The surface this binder covered was mostly loops, flanked by short stretches of helix, on a flavodoxin-like domain-containing protein from Butyrivibrio. It offered a mix of aromatic rings, small polar side chains, glycines and a few acidic residues. The binder was a helical miniprotein of 63 residues.

Target sequence: MFFKRKKKTLVLYYSQSMGNTKKIAEKISEAKSYDIEPILTIKKYTGSYDDIMTQGKEEVENGYRPELQPLSHDLSKYDRIIIGSPTWWYTISPAVSAFLENNSLAGKTVIPFVTFGGYEGHSLSDLEKACGSAKIINPKSIQFDAENLNKMVISDKELDAWIQSL

Starting binder sequence: MDEKKKKRFIKKAKKYLKEIAKKEGKVKNFTDEEIWEVIDKFMKFAPDGIHLKIAAEFIYFNL

Predicted complex (target, then binder):
């Protein structure tokens, strides 16, 4: 029998505040029937929006890596990883940086995506670099509109086309 | 961000500030620079959701 094992995909993401990165990850998982899991910090960000934003700035600037809850999914079972991060101060979130420092994706195919509201900065390129020697395909930056709550700047058709290509 | 979009964001934030002032019963005045600095800061961090109303609420209650 020459049937090859179907490649198995896991969707990983970190999300905060309004949850727009989570919404994209969930849409991918639902459309493709992929397994999905959030990257969770042990210590949660609390306080006002401004408090969390200020703490995020300090963490990014200092290269801080939060402690993470262990994944429930076994990464060794997956050939492909879709990984999403919000953009914090021009780069990826400290949680996603911590995950990628603690968990090698070598030998896997990775589909990175970032979300942002105003300034993407270097977040997508930083996410690609943080994936190390993994094969990068179909990277995507997704802007959310500051004038219309929880609306993407790109059309649903453009997002669906990208998801379909995964 | 281009200057046309920046001016539009400031104008919309001012509209929300007027709505909040009417509801709270107290007029507060902010410069374009004060308003923009908050919007700009929020846009550097806000991949999971920002709306100009949220920025205006922060400005009114915290500046």
């Amino acid at each position: 029998m020459f049937f090859k094992r179907k490649k198995k995909t896991l969707v990983l993401y970190y999300s905060q505040s309004m949850g727009n990165t989570k919404k994209i990850a969930e849409k991918i998982s639902e459309a493709k029937s992929y397994d999905i899991e959030p990257i969770l910090t042990i210590k949660k960000y609390t306080g006002s929006y401004d408090d969390i934003m200020t703490q995020g700035k300090e963490e990014v600037e200092n290269g801080y890596r939060p402690e993470l809850q262990p994944l429930s999914h076994d990464l060794s079972k997956y050939d492909r990883i879709i990984i999403g991060s919000p953009t914090w101060w021009y780069t990826i979130s400290p949680a996603v940086s911590a995950f990628l420092e603690n968990n090698s994706l070598a030998g896997k195919t990775v589909i990175p995506f970032v979300t942002f509201g105003g300034y993407e900065g270097h977040s997508l390129s930083d996410l690609e670099k943080a994936c190390g020697s993994a094969k990068i395909i179909n990277p995507k930056s997704i802007q959310f509109d500051a004038e219309n709550l929880n609306k993407m700047v790109i059309s649903d058709k453009e997002l669906d086309a990208w998801i379909q290509s995964l | 961000m281009d200057e046309k979009k920046k001016k539009r964001f400031i104008k919309k934030a001012k509209k929300y500030l007027k709505e909040i002032a009417k509801k709270e019963g107290k007029v507060k005045n902010f410069t374009d620079e004060e308003i923009w600095e908050v919007i700009d800061k929020f846009m550097k961090f806000a991949p999971d959701g920002i709306h100009l109303k949220i920025a205006a609420e922060f400005i009114y209650f915290n500046l």

Nothing here was measured in an experiment; both the structures and the effects on binding are computed predictions. Each candidate was made from the working design, meaning the best sequence so far, and compared with it. The starting sequence held that role first, although it could not be placed on the target with any confidence.

The first candidate changed F to K at position 45, in the binder's second helix, and H to S at position 51, in the loop that follows. It was predicted to engage the target less tightly than the working design. It had traded two rings for a flexible positive charge and a small hydroxyl, but neither version had a reliable pose, so no contact could explain the result.

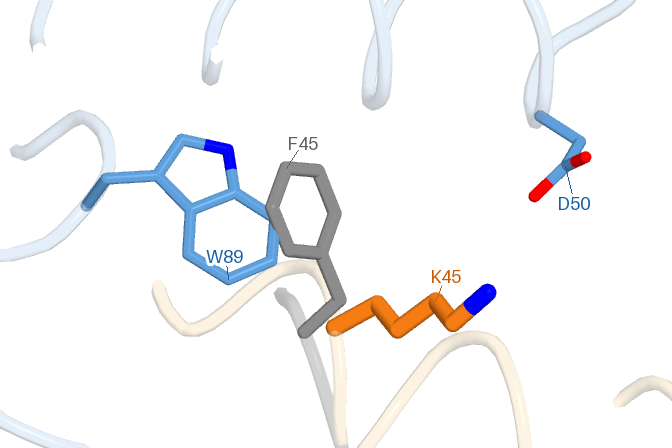
F to K at binder position 45, with the old binder laid onto the new pose, the old side chain in gray, the new one in orange and target D50 and W89 in blue. Throughout, dashed lines are the polar contacts of just the one model drawn; the text goes by what most predictions agree on, which may be fewer bonds.

Next came F to I at position 42 and F to V at position 45, both in the second helix. The short version: likely worse binding. Both aromatic side chains became smaller, branched ones. Lost hydrophobic surface was a plausible cause, though the binder's placement was too uncertain to check.

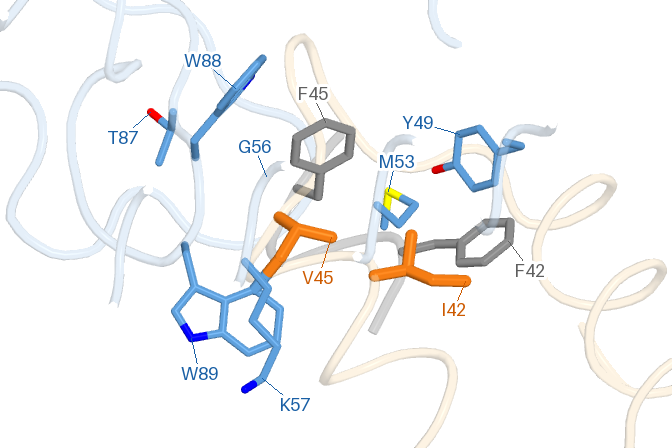
F to I at binder position 42 and F to V at 45, with target Y49, M53, W88 and W89.

Changing K to D at position 44, in the second helix, along with F to H at position 58, in the third, was computed to be unfavorable. One edit reversed a charge and the other made a ring smaller and more polar. With no dependable structure, the cause stayed open.

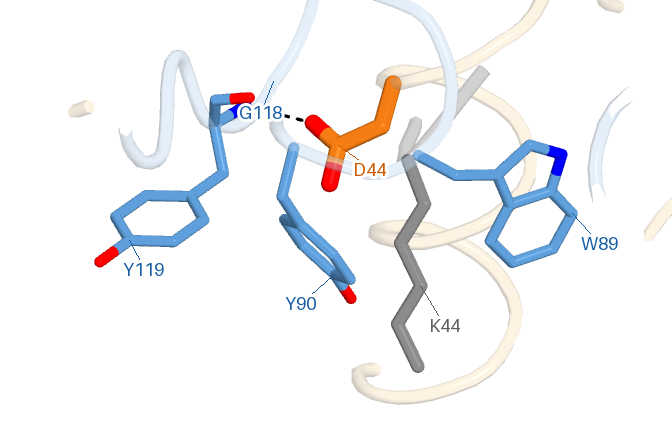
K to D at binder position 44, with target W89, Y90, G118 and Y119.

A candidate with K to Y at position 5, in the first helix, and D to F at position 40, in the second, was expected to leave the binder less able to bind. Swapping two charged residues for aromatic ones did not settle it onto the target, and there were no trustworthy contacts to interpret.

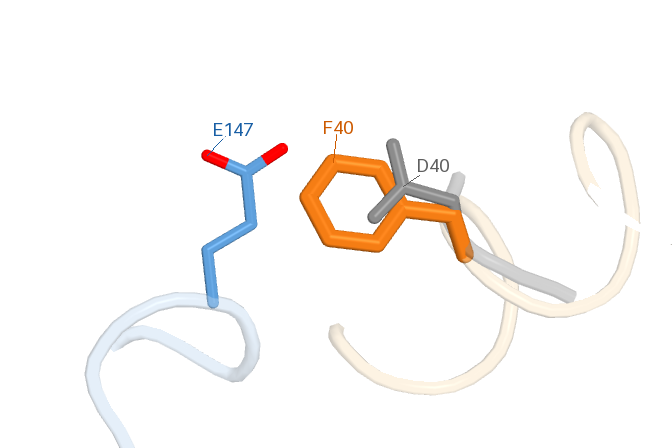
D to F at binder position 40, with target E147 and the old binder laid onto the new pose.

The binder bearing F to V at position 45 and L to E at position 52, in the third helix, was predicted to hold the target less tightly than the working design. Its pose was again unresolved. Every candidate that had removed the binder's F45 had now fared worse, but each had carried a second edit that might have been responsible.

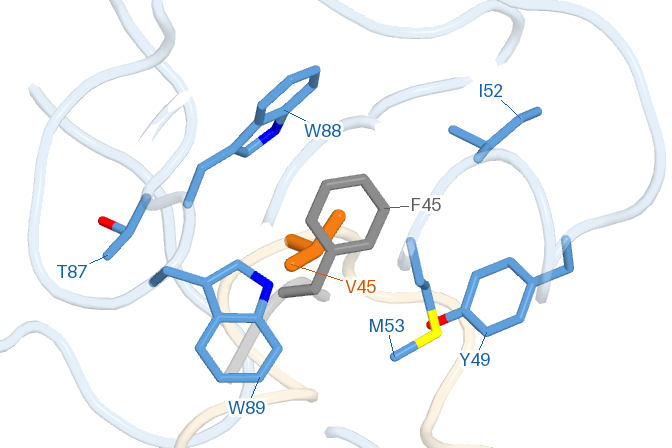
F to V at binder position 45, with target Y49, I52, M53, W88 and W89.

For I to F at position 54, in the third helix, the verdict was likely no change in binding. One hydrophobic side chain replaced another, and the placement was as doubtful as before. The starting sequence remained the working design.

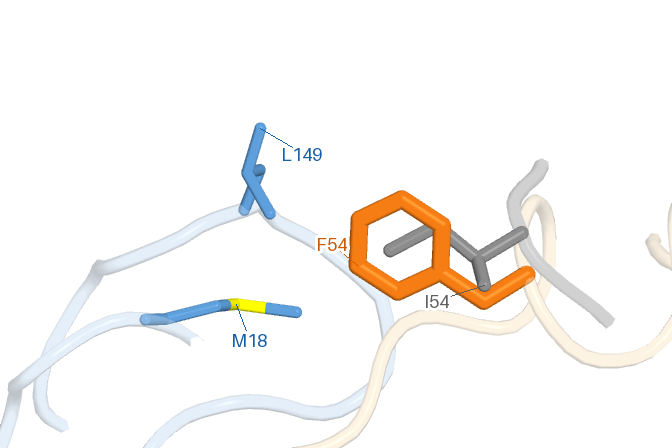
I to F at binder position 54, with target M18 and L149.

The edit A to S at position 46, in the loop between the second and third helices, was modelled as favorable. The binder now had a credible pose, in which its S46 rested against target F116 and made a backbone-to-backbone hydrogen bond with target T87. Alanine has the same backbone atoms, so that bond alone did not explain the gain. Serine's hydroxyl may have helped the loop adopt a shape that suited the site. S46 joined the working design.

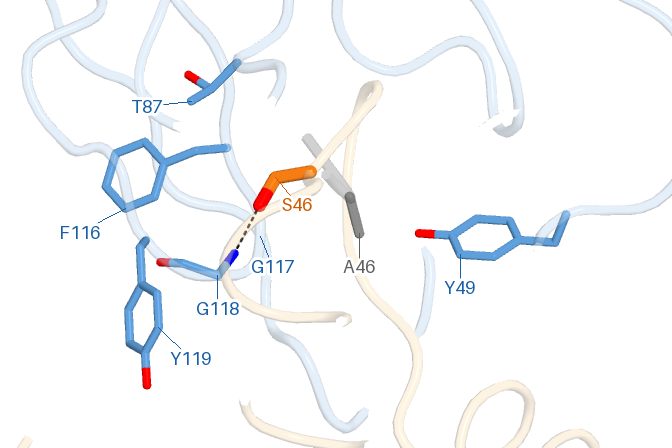
A to S at binder position 46, with target T87, F116, G117 and G118.

F to V at position 45, now made on its own, was expected to leave the binder less able to bind. In the working design, the phenylalanine lay among target Y49, I52, M53, W88 and W89, and its backbone hydrogen-bonded to Y49. With valine, the pose became uncertain again. This time the loss belonged to position 45 alone, and the likely reason was that valine was too short to fill a hydrophobic cluster that a broad ring could span.

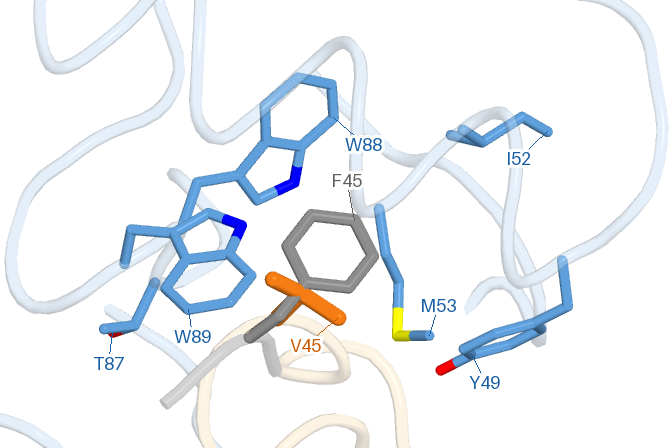
F to V at binder position 45, with target Y49, I52, M53, T87, W88 and W89.

With two loop edits, P to G at position 47 and I to F at position 50, the binder was predicted to engage the target far more tightly. The proline had leaned on target S17, Y49 and W88. Glycine gave up that packing and formed a backbone-to-backbone hydrogen bond with target T87. At position 50, phenylalanine touched target G117 and A146, as isoleucine had.

The neighbors gained too. Binder F45 made a backbone-to-backbone bond with target W89, while binder S46 pressed against target T87 and hydrogen-bonded to the backbone of target G117. Proline is rigid and lacks a backbone NH, so glycine may have freed the loop to pair with the target, though the larger ring at 50 could also have contributed. Both edits were carried forward.

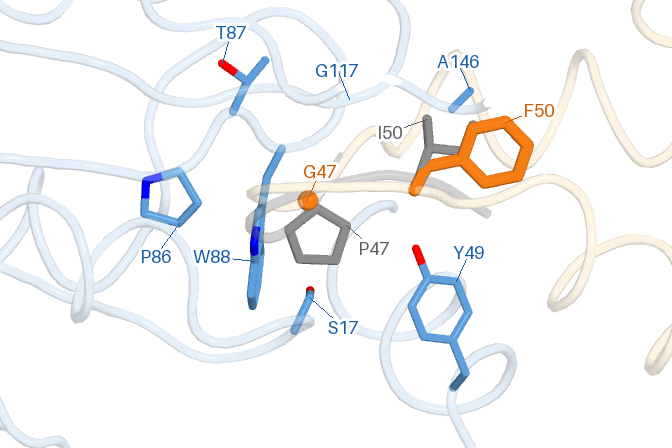
P to G at binder position 47 and I to F at 50, with target Y49, T87, W88, G117 and A146.

The short version for G to M at position 47: likely much worse binding. Methionine reached target Q16, Y49 and I52, and binder K41 gained a salt bridge with target D50. However, the backbone bond to target T87 shifted from binder position 47 to 46, binder F45 lost its backbone bond with target W89, and binder D48 lost a bond to the backbone of target M18. Both proline and methionine offered more packing here than glycine, yet belonged to poorer designs, which suggested that a side chain at 47 pushed the loop out of register.

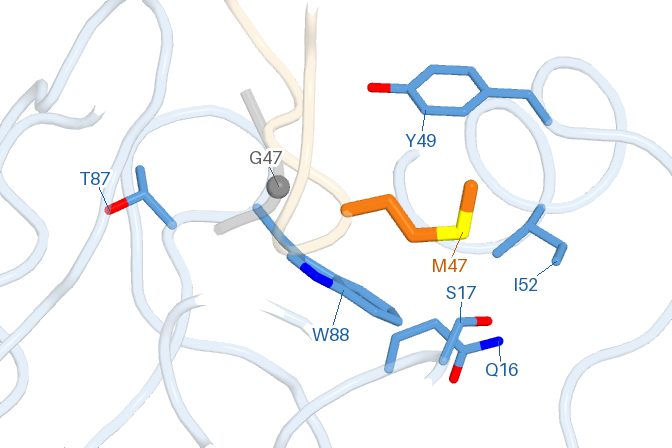
G to M at binder position 47, with target Q16, Y49, I52 and T87.

G to D at position 49 together with H to N at position 51, both in the loop, came out as favorable in the prediction. Position 49 only grazed the target before and after. At 51, histidine had contacted target A146, E147, N148 and L149, with a hydrogen bond to the L149 backbone, whereas asparagine kept just the packing against A146 and L149.

Those contacts did not account for the improvement, so it may have been indirect. Binder D48 now nestled against target S15 and bonded to the backbone of target Q16 in place of M18. Binder K12 exchanged its packing and salt bridge with target E147 for a bond to that residue's backbone. Both edits entered the working design, with no way to divide the credit.

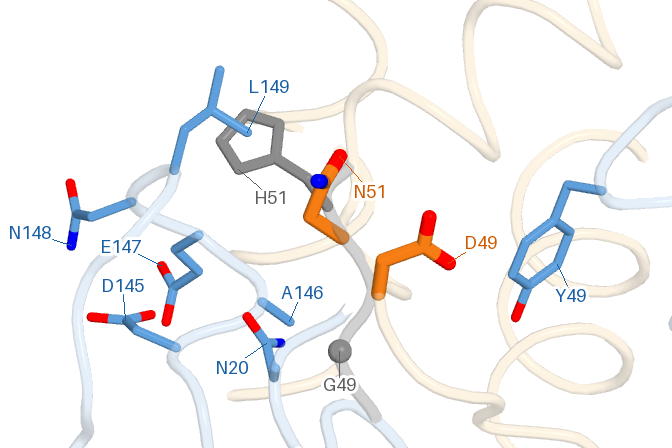
G to D at binder position 49 and H to N at 51, with target N20, Y49, A146 and L149.

K to R at position 41, in the second helix, was expected to leave the binder about as able to bind as before. Arginine kept lysine's contact with target M53 and added a salt bridge to target D50. Charge pairs often yield little when water competes for both partners, which may have applied here. The working design kept its lysine.

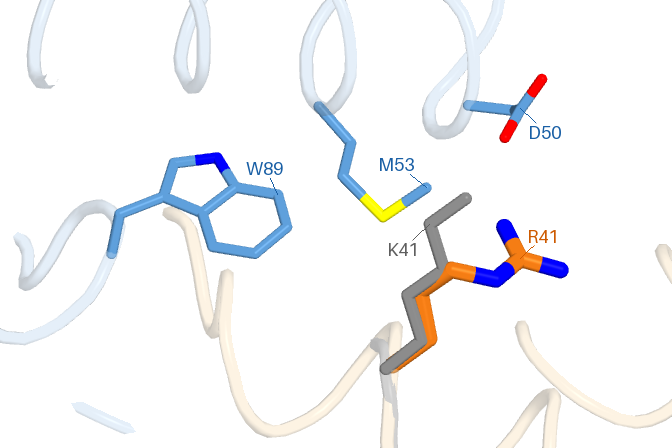
K to R at binder position 41, with target D50, M53 and W89.

The candidate bearing D to L at position 40, in the second helix, and D to N at position 48, in the loop, was predicted to bind far less tightly. Leucine still touched target Y119 but could not keep the aspartate's hydrogen bond to it. The bigger structural change was at 48. There the aspartate had hydrogen-bonded to the side chains of target S15 and T21 and the backbone of target Q16, N20 and T21. Asparagine left this network and simply lay against target Q16 and Y49, and binder F45 lost its backbone bond with target W89.

A cradle of hydroxyls and backbone NH groups suits a negative carboxylate, so losing the charge was a reasonable explanation, although the edit at 40 could have shared the blame.

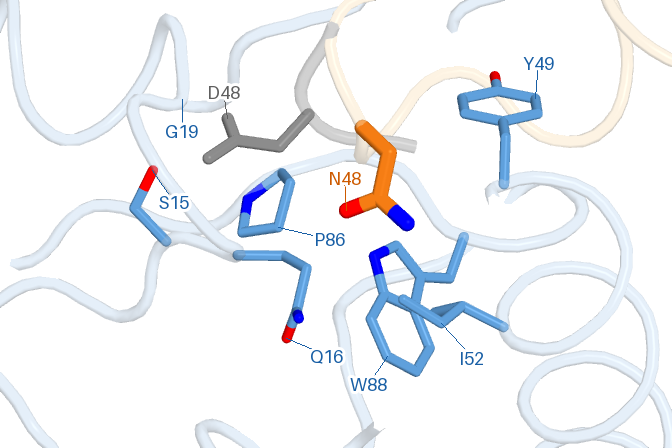
D to N at binder position 48, with target S15, Q16, G19, Y49 and P86.

For D to W at position 48 alone, the verdict was likely far worse binding. Tryptophan kept a bond to the backbone of target Q16 and packed against target Q16 and Y49, but the rest of the aspartate's network disappeared. So did the backbone bond between binder F45 and target W89. This single edit showed that position 48 mattered in the models, presumably because a bulky neutral ring could neither fit the cradle nor satisfy its hydrogen bond donors.

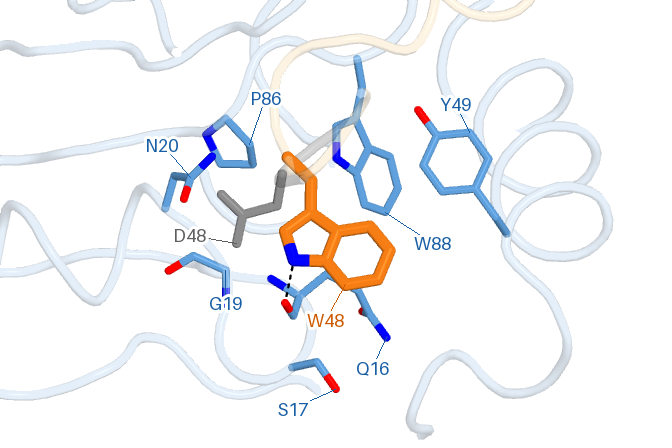
D to W at binder position 48, with target Q16, G19, N20 and Y49.

D to Y at position 48, combined with I to T at position 54, was computed to be strongly unfavorable. Tyrosine replaced the aspartate's hydrogen bonds with mere packing against target S17. In the third helix, isoleucine had touched target Y49, while threonine found no lasting partner. Salt bridges appeared from binder K12 to target E147 and from binder K41 to target D50, without rescuing the design. The result fitted a need for aspartate at 48, though the threonine's share was unknown.

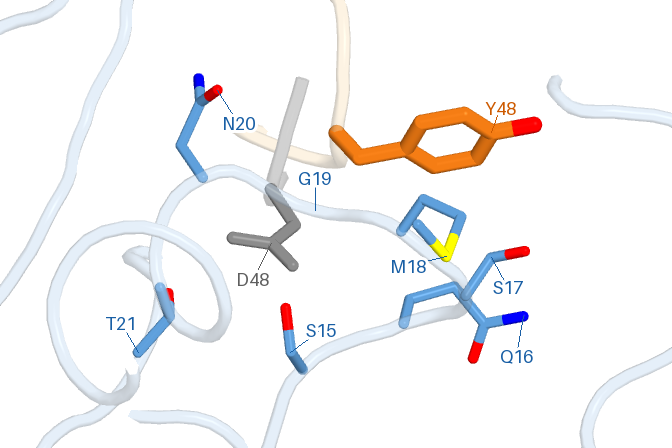
D to Y at binder position 48, with the target stretch from S15 to T21.

K to E at position 41 was expected to leave binding roughly where it was. Lysine had rested on target M53, whereas glutamate formed a salt bridge with target K57 and touched target W89. Binder F50 also lost its contact with target G117. Since lysine, arginine and glutamate all fared alike, this position seemed tolerant of either charge, and the working design stayed as it was.

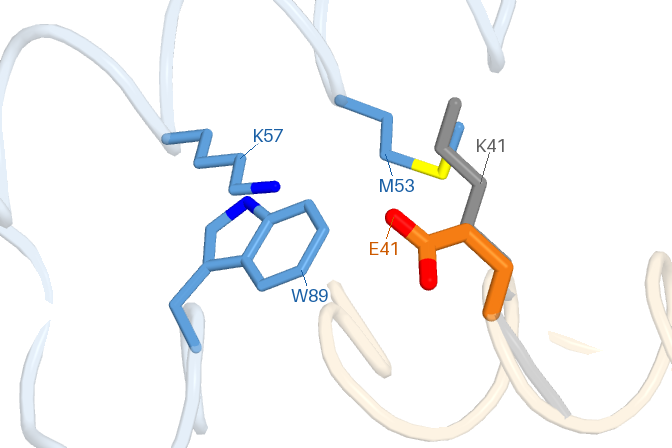
K to E at binder position 41, with target M53, K57 and W89.

The binder bearing D to G at position 49, in the loop, and F to Y at position 58, in the third helix, was predicted to engage the target far less tightly. Locally, little explained this: position 49 still only brushed the target, and either ring at 58 lay against target D50. Elsewhere, despite a few new contacts, backbone bonds were lost between binder M43 and target Y119 and between binder F45 and target W89. Restoring glycine may have loosened the loop, but its effect could not be separated from the tyrosine's.

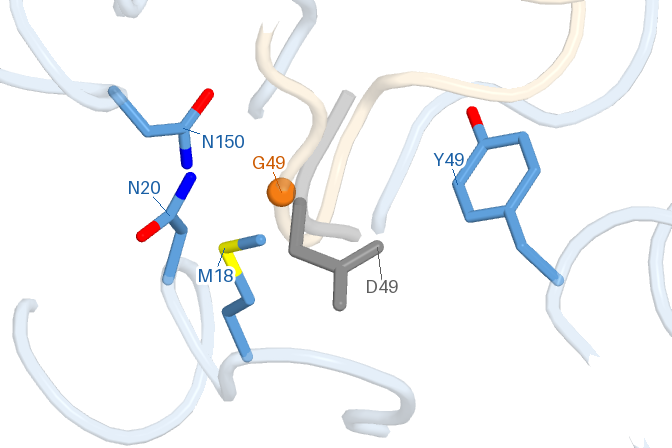
D to G at binder position 49, with target M18, N20, Y49 and N150.

The best design overall carried five edits, all in one loop: A to S at position 46, P to G at 47, G to D at 49, I to F at 50 and H to N at 51. It was predicted to bind far better than the start, with a confidently modelled interface.

Final binder sequence: MDEKKKKRFIKKAKKYLKEIAKKEGKVKNFTDEEIWEVIDKFMKFSGDDFNLKIAAEFIYFNL

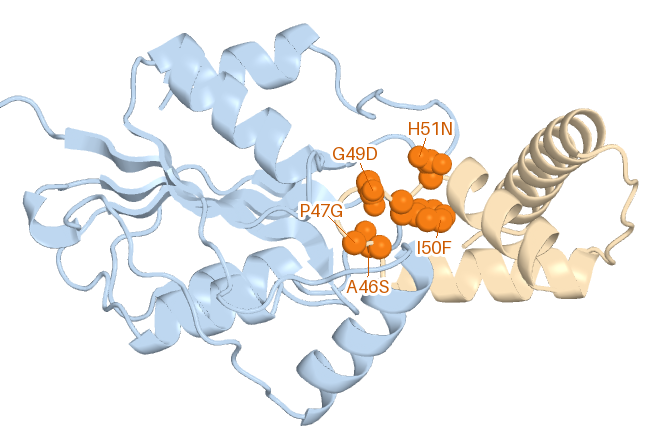
The whole final complex, with the target in pale blue, the binder in pale orange and the side chains that differ from the start as orange spheres.

Against this target, the predictions favored an interface centered on binder positions 45 to 48. They preferred phenylalanine at 45, set among target Y49, I52, M53, W88 and W89, and serine at 46, hydrogen-bonded to the backbone of target G117 and G118. Position 47 did best as glycine, paired with the backbone of target T87, and position 48 as aspartate, held by the target stretch from S15 to T21. Around that core, binder D49, F50 and N51 were favored, though only as parts of paired edits. Binder position 41 accepted either charge.

The changes to avoid, by these predictions, were shrinking the ring at 45, adding bulk at 47 and putting a neutral or large residue at 48. Extra salt bridges did not make up for a disturbed loop. Every large predicted loss broke the backbone bond between binder F45 and target W89, so the models favored side chains that let the two backbones stay paired.